Designing a nanobody against the RutC family protein BUsg_359

The target is BUsg_359, a RutC family protein from Buchnera aphidicola subsp. Schizaphis graminum, and the starting design is a 119-residue nanobody that sits against a mostly helical patch on it. All structures and outcomes here are computed rather than measured, so real binding may differ.

Target sequence: MNVIVNTENAPKPIGPYSQAIKNENFLIISGQIPIDVKSGKIPNNISEQTYIVLKNIKSIIIASKYTIQDIIKITVFTTNLEKIHIINEIYEKFFIDNKSSFPTRSCIEVQKLPKNVKIEMEAMAFKK

Starting design: EVQLVESGGGVVQPGGSLRLSCAASGFTISKYFMSWVRQAPGKGPEWVSSILSKTGFTMYADSVKGRFTISRDNSKNTLYLQMNSLRPEDTALYYCAKDTLFGDPFDRSSQGTLVTVSS

A model of the two together, with the target as the first chain:
Amino acid sequence: MNVIVNTENAPKPIGPYSQAIKNENFLIISGQIPIDVKSGKIPNNISEQTYIVLKNIKSIIIASKYTIQDIIKITVFTTNLEKIHIINEIYEKFFIDNKSSFPTRSCIEVQKLPKNVKIEMEAMAFKK
Amino acid sequence: EVQLVESGGGVVQPGGSLRLSCAASGFTISKYFMSWVRQAPGKGPEWVSSILSKTGFTMYADSVKGRFTISRDNSKNTLYLQMNSLRPEDTALYYCAKDTLFGDPFDRSSQGTLVTVSS
């Protein structure tokens, strides 16, 4: 049975989707963009955007009663793959700071993302 | 043993400027993520700014962007926060943090430095 996850600690959906869905052992998190929940603003540079996207994912993980260690897949969408070294430094720090190994990952450059952001990430988590 | 000593706080009027320093010992600051965190009276810790170890890129909370500048002087093993155009809502106890960006920013091992912005 699908359980819809909706927390005020992450941005509300800006379209026809759920923040995340739990089903048995799986949690699937919709692509998060770098909207800061407190201010409602999107920072301009990719490092701040990467930071906020990962914070938004963490908020949804916590609200779902999962942990960062439960994440098994991240997909990274960026409009500028030449900046992967900046994305990677923050991304790596996210998992290290949360005492987690790295999940599987895909990373792809796209022409455009919602709200003209530079980065979006989706996540899948699993726990028994 | 790791030590962080903050200084440079004080009382200023709105629109004023202050430069905070964080002198580090027991480690080389350029090898780690370094952050400034603040805690306003009666509130929890709020991340302010970070400088990345490898790329040296800087990051800022939206509330301080354009007004605050993080920097480091590797020869003095010191982190700085230049604060311009200060507002009353910037009033807080400011601390630096080693090697944390997403962890608990309130794992404080230092006293911090108090910034008060009032007319």

Residues are numbered sequentially along each chain, not by an antibody scheme. Binder F102 nestles among target Y51, L54, K55, I90, K93, F94 and D97. Nearby, binder L101 rests on target Y51 and K93, and binder D99 forms a salt bridge with that lysine. Binder residues 52 to 55 gather around target E89, while binder M59, Y60 and K65 meet target E48. The best design so far is called the template, and each variant is made from it and compared with it.

1. Put simply, K54R with L101N is predicted to make this binder stick less tightly. Binder R54 keeps the lysine's contacts with target E89 and adds a salt bridge to target E92. The polar N101, however, gives up leucine's packing on target Y51 and K93, and binder D99 loses its salt bridge. These losses probably outweigh the gain.

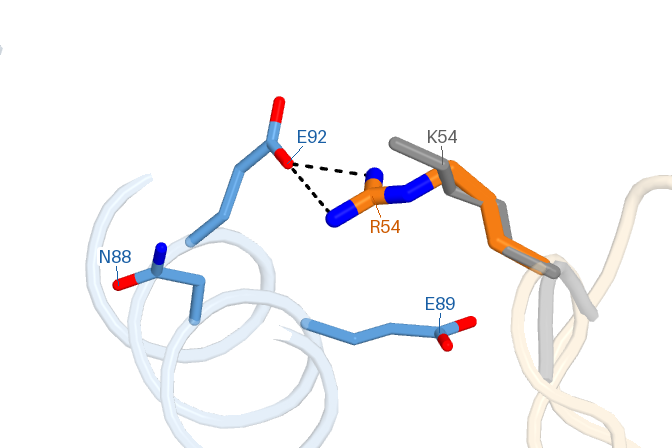
K54R, with the old side chain in gray, the new one in orange, and target N88, E89 and E92 in blue. Throughout, dashed lines are the polar contacts of just the one model drawn; a bond that most other predictions lack is treated as absent in the text.

2. What happens to predicted binding with T100R and L101R is that it goes down. Binder T100 only grazes the target, whereas R100 pairs with target E48 and lies against target Y51. But R101 merely brushes target D97, so new contacts again seem unable to repay the loss of leucine's fit.

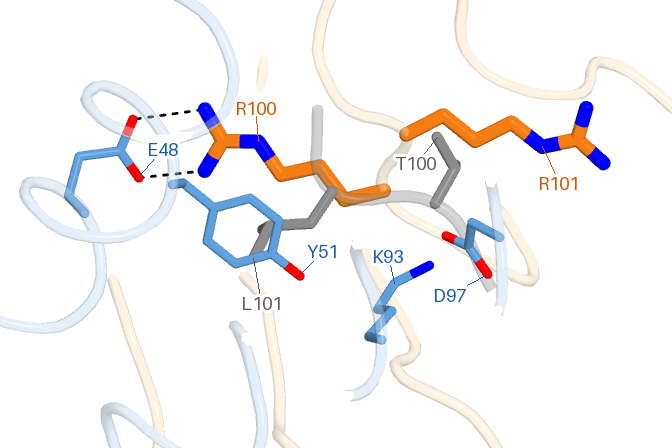
T100R and L101R near target E48, Y51, K93 and D97, with the old binder laid onto the new pose.

3. There is reason to expect that K54H with D99Q makes binding much weaker. In the template, binder K54 touches target E89 and binder D99 pairs with target K93. The variant cannot be placed reliably, so its contacts are unknown. Neutral glutamine cannot keep the salt bridge, a plausible cause, though either mutation may contribute.

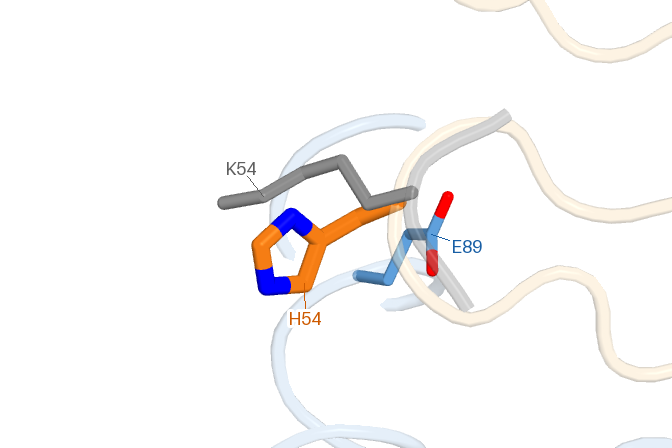
K54H, shown with target E89.

4. The variant carrying S53A and F57D gives a predicted gain in affinity. Binder A53 loses serine's side-chain hydrogen bond to target E89 but keeps the backbone one. Binder D57 still leans on target I86, as phenylalanine does, and adds a hydrogen bond to target S47. A small polar group may suit this spot, although the two effects cannot be separated. Both mutations enter the template.

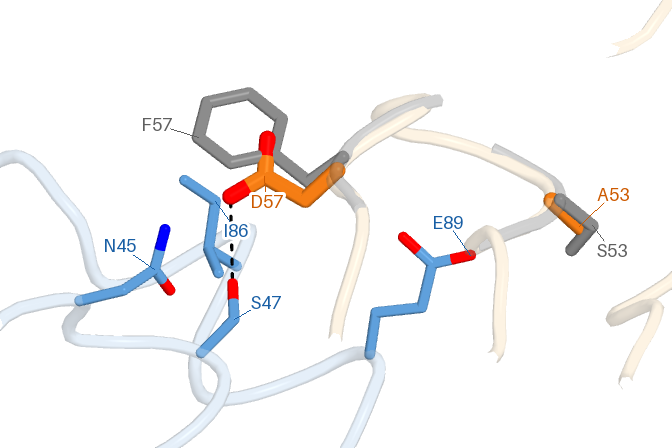
F57D and S53A with target N45, S47, I86 and E89.

5. With D57I and F102R, modelled affinity appears far lower than the template's, and no dependable pose emerges. Isoleucine's side chain cannot hydrogen-bond to target S47, and arginine puts a charge where binder F102 fits against the nonpolar target residues L54, I90 and F94. Losing that ring is probably the heavier cost.

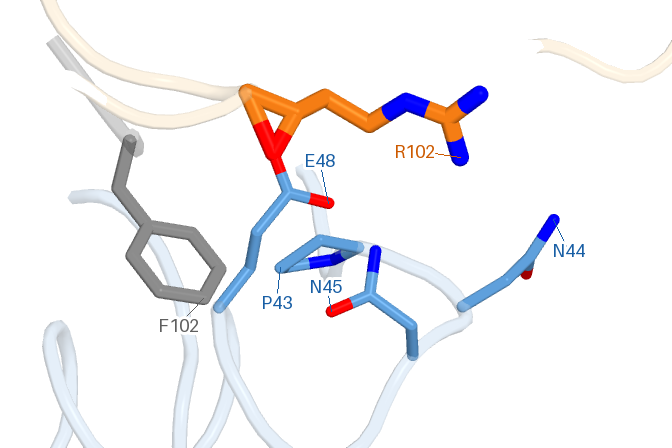
F102R with target P43, N44, N45 and E48, the old binder overlaid on the new pose.

6. Put simply, F33H with P105T is expected to make the binder stick more tightly. Like phenylalanine, binder H33 lies against target E89 and K93, and its more polar ring may suit those charged neighbours. Binder T105 reaches target D97, whereas proline has no lasting contact. Binder D104 also gains a salt bridge to target K58, and binder L101 trades packing on target Y51 for a backbone hydrogen bond. Both mutations are carried forward.

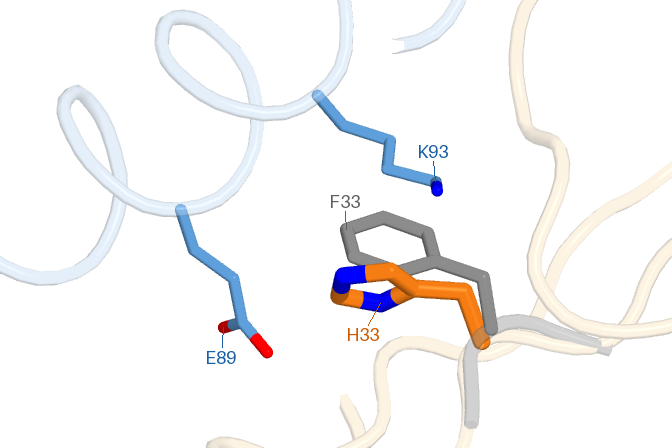
F33H beside target E89 and K93.

7. With D57N and D99Q, computed binding goes down sharply. Binder N57 touches target I86 but lacks aspartate's hydrogen bond to target S47. Binder Q99 scarcely reaches target K93, losing both the salt bridge and the backbone hydrogen bond. Swapping an acid for an amide looks conservative, but it removes a charge that probably matters here.

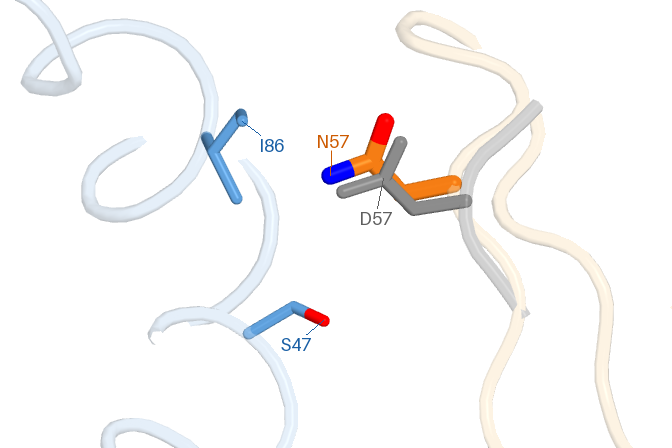
D57N with target S47 and I86.

8. The L101Y and T105E variant gives a predicted loss of affinity. Binder Y101 makes extensive contact with target Y51, K93, F94 and D97, but the pose shifts, and binder W47 and L52 come off target Y51 and I90, respectively. Binder E105 loses threonine's contact with target D97, perhaps through charge repulsion. A larger side chain can gain contacts locally while the wider interface suffers.

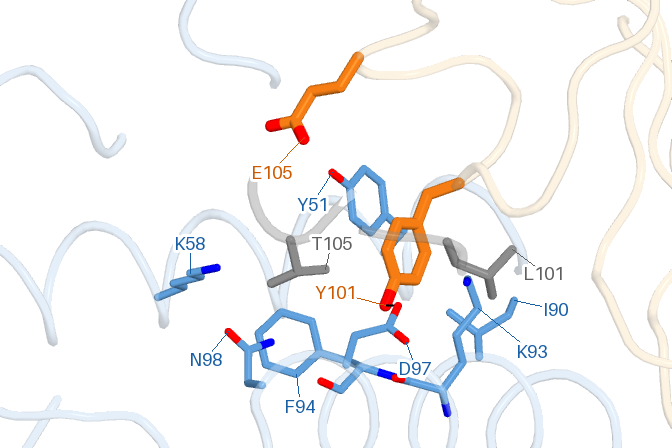
L101Y and T105E among target Y51, K58, K93, F94 and D97.

9. For T55D with D99Q, predicted affinity seems far below the template's. The variant has no trustworthy pose, leaving only the old contacts to reason from. Binder T55 hydrogen-bonds to target E89, which would likely repel an aspartate, and D99Q again removes the charged partner of target K93.

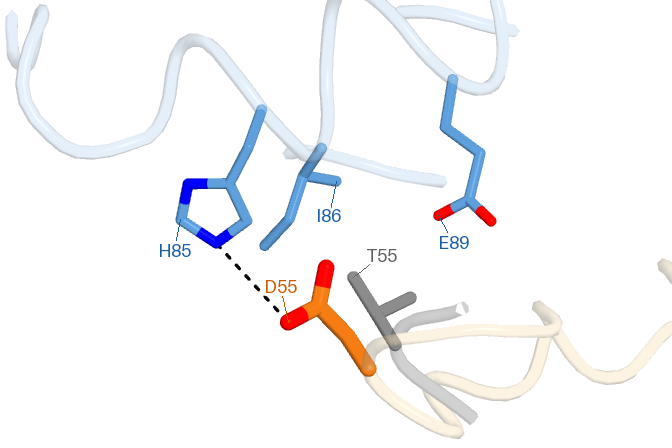
T55D with target H85, I86 and E89.

10. In short, K54N with T55K is predicted to tighten binding. Binder N54 stays against target E89 and hydrogen-bonds to it through the side chain, where lysine uses the backbone. Binder K55 gives up threonine's bond to that glutamate and only skims target H85. Binder L52 and L101 gain packing on target I86 and I90, respectively, which may help explain the result. Both mutations join the template.

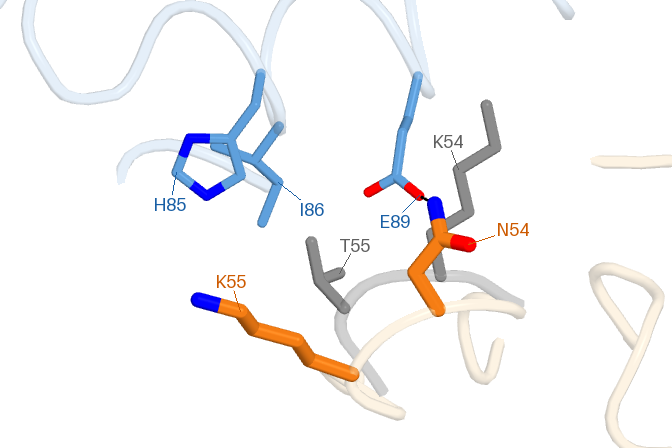
K54N and T55K with target H85, I86 and E89.

11. What happens with T100D and L101D is that expected binding falls steeply, and the binder's placement becomes uncertain. In the template, binder T100 lies near target D97, and binder L101 rests on target I90 and K93. The aspartates would remove that nonpolar packing and bring negative charge toward an acidic residue.

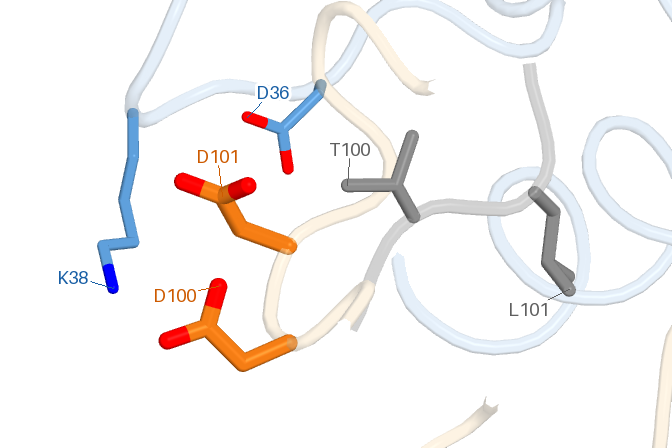
L101D and T100D with target D36 and K38, the old binder superimposed on the new pose.

12. There is reason to expect that H33D with F102K makes binding far weaker. No reliable pose is found. Aspartate in place of binder H33 would face the like charge of target E89, and lysine is a poor substitute for binder F102 in its largely hydrophobic seat. Either change could be responsible.

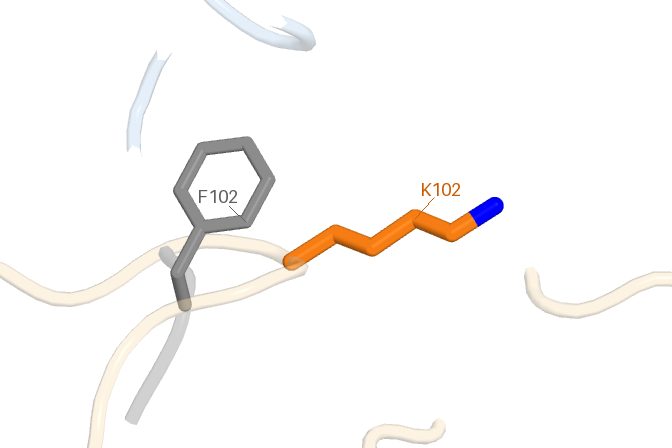
F102K, with the old binder laid onto the new pose and no target residue near enough to draw.

13. The variant with H33F and N54K, which restores two starting residues, gives a predicted affinity loss. Binder F33 keeps histidine's contacts and adds target I90, but binder K54 hardly meets target E89, and binder L101 no longer rests on target K93. Asparagine's lost hydrogen bond is one plausible cause, though the result speaks only for H33 and N54 as a pair.

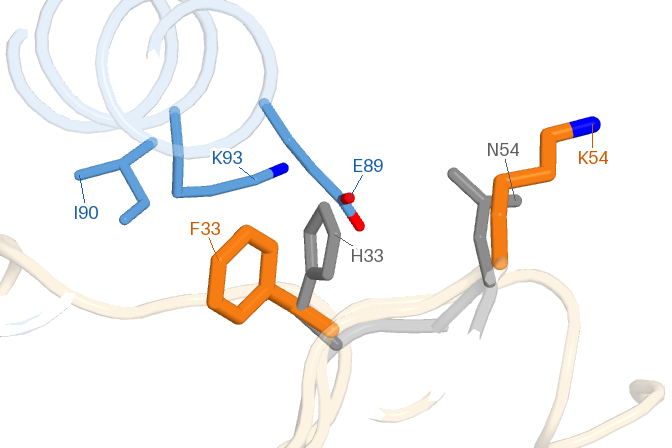
H33F and N54K with target E89, I90 and K93.

14. With N54H and F102R, computed affinity appears much lower than the template's. The pose is too uncertain to show whether binder H54 keeps asparagine's bond to target E89. The result echoes the other variants that replace binder F102 with a positive residue, which points to the missing ring without isolating it.

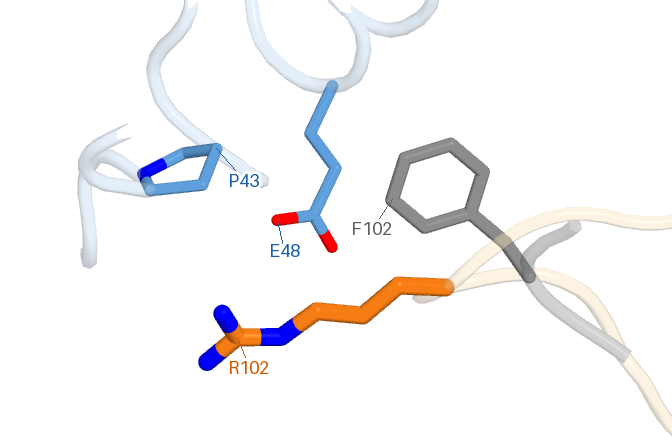
F102R with target P43 and E48, the old binder overlaid on the new pose.

15. Put simply, D99W with L101Y is predicted to make the binder stick far less tightly. The new contacts cannot be read with confidence. Tryptophan cannot reproduce binder D99's salt bridge to target K93, and two bulky rings may crowd the area where binder L101 meets target I90 and K93. The template stays unchanged.

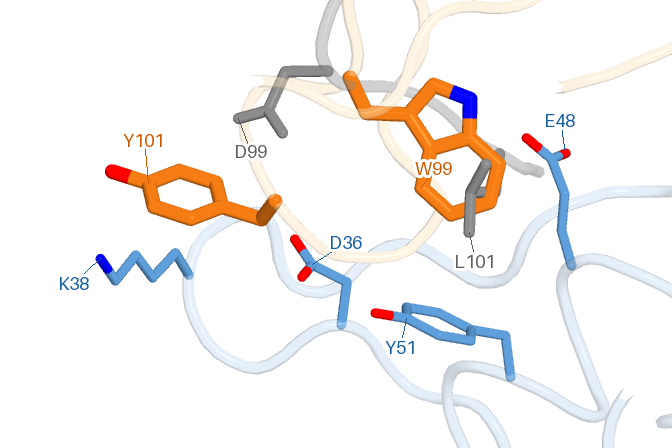
L101Y and D99W with target D36, K38, E48 and Y51, the old binder laid onto the new pose.

The best design overall is variant 10, which carries F33H, S53A, K54N, T55K, F57D and P105T. It is predicted to bind far better than the starting design, and its interface is modelled with confidence.

Final design: EVQLVESGGGVVQPGGSLRLSCAASGFTISKYHMSWVRQAPGKGPEWVSSILANKGDTMYADSVKGRFTISRDNSKNTLYLQMNSLRPEDTALYYCAKDTLFGDTFDRSSQGTLVTVSS

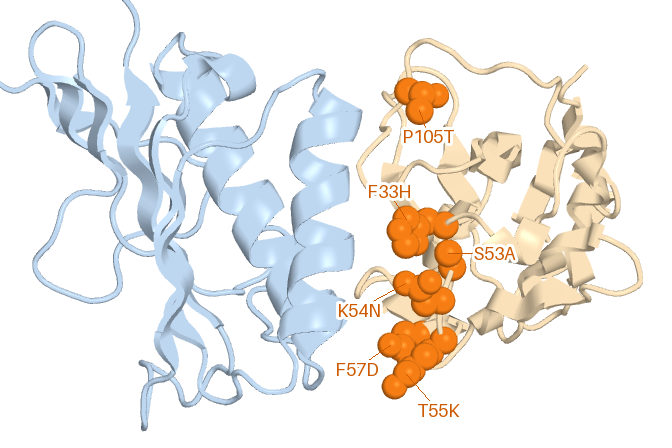
The final complex, with the target in pale blue, the binder in pale orange, and side chains that differ from the start as orange spheres.

The predictions favor a binder with an aromatic F102 seated among target Y51, L54, I90 and F94, an acidic D99 paired with target K93, and a moderately sized, nonpolar L101 beside them. Around target E89, they favor the polar binder residues H33 and N54. Binder A53, K55, D57 and T105 also belong to the preferred set, although D57's hydrogen bond to target S47 is absent from the final model. Binder W47, L52 and M59 supply further packing, and binder Y60 and K65 hold target E48, but none of these is varied.

Because every mutation comes with a partner, preferences at single positions remain inferences. Within that limit, the predictions favor avoiding a positive charge at binder position 102, loss of the acid at 99, polar or bulky replacements at 101, and new acids next to target E89 or D97.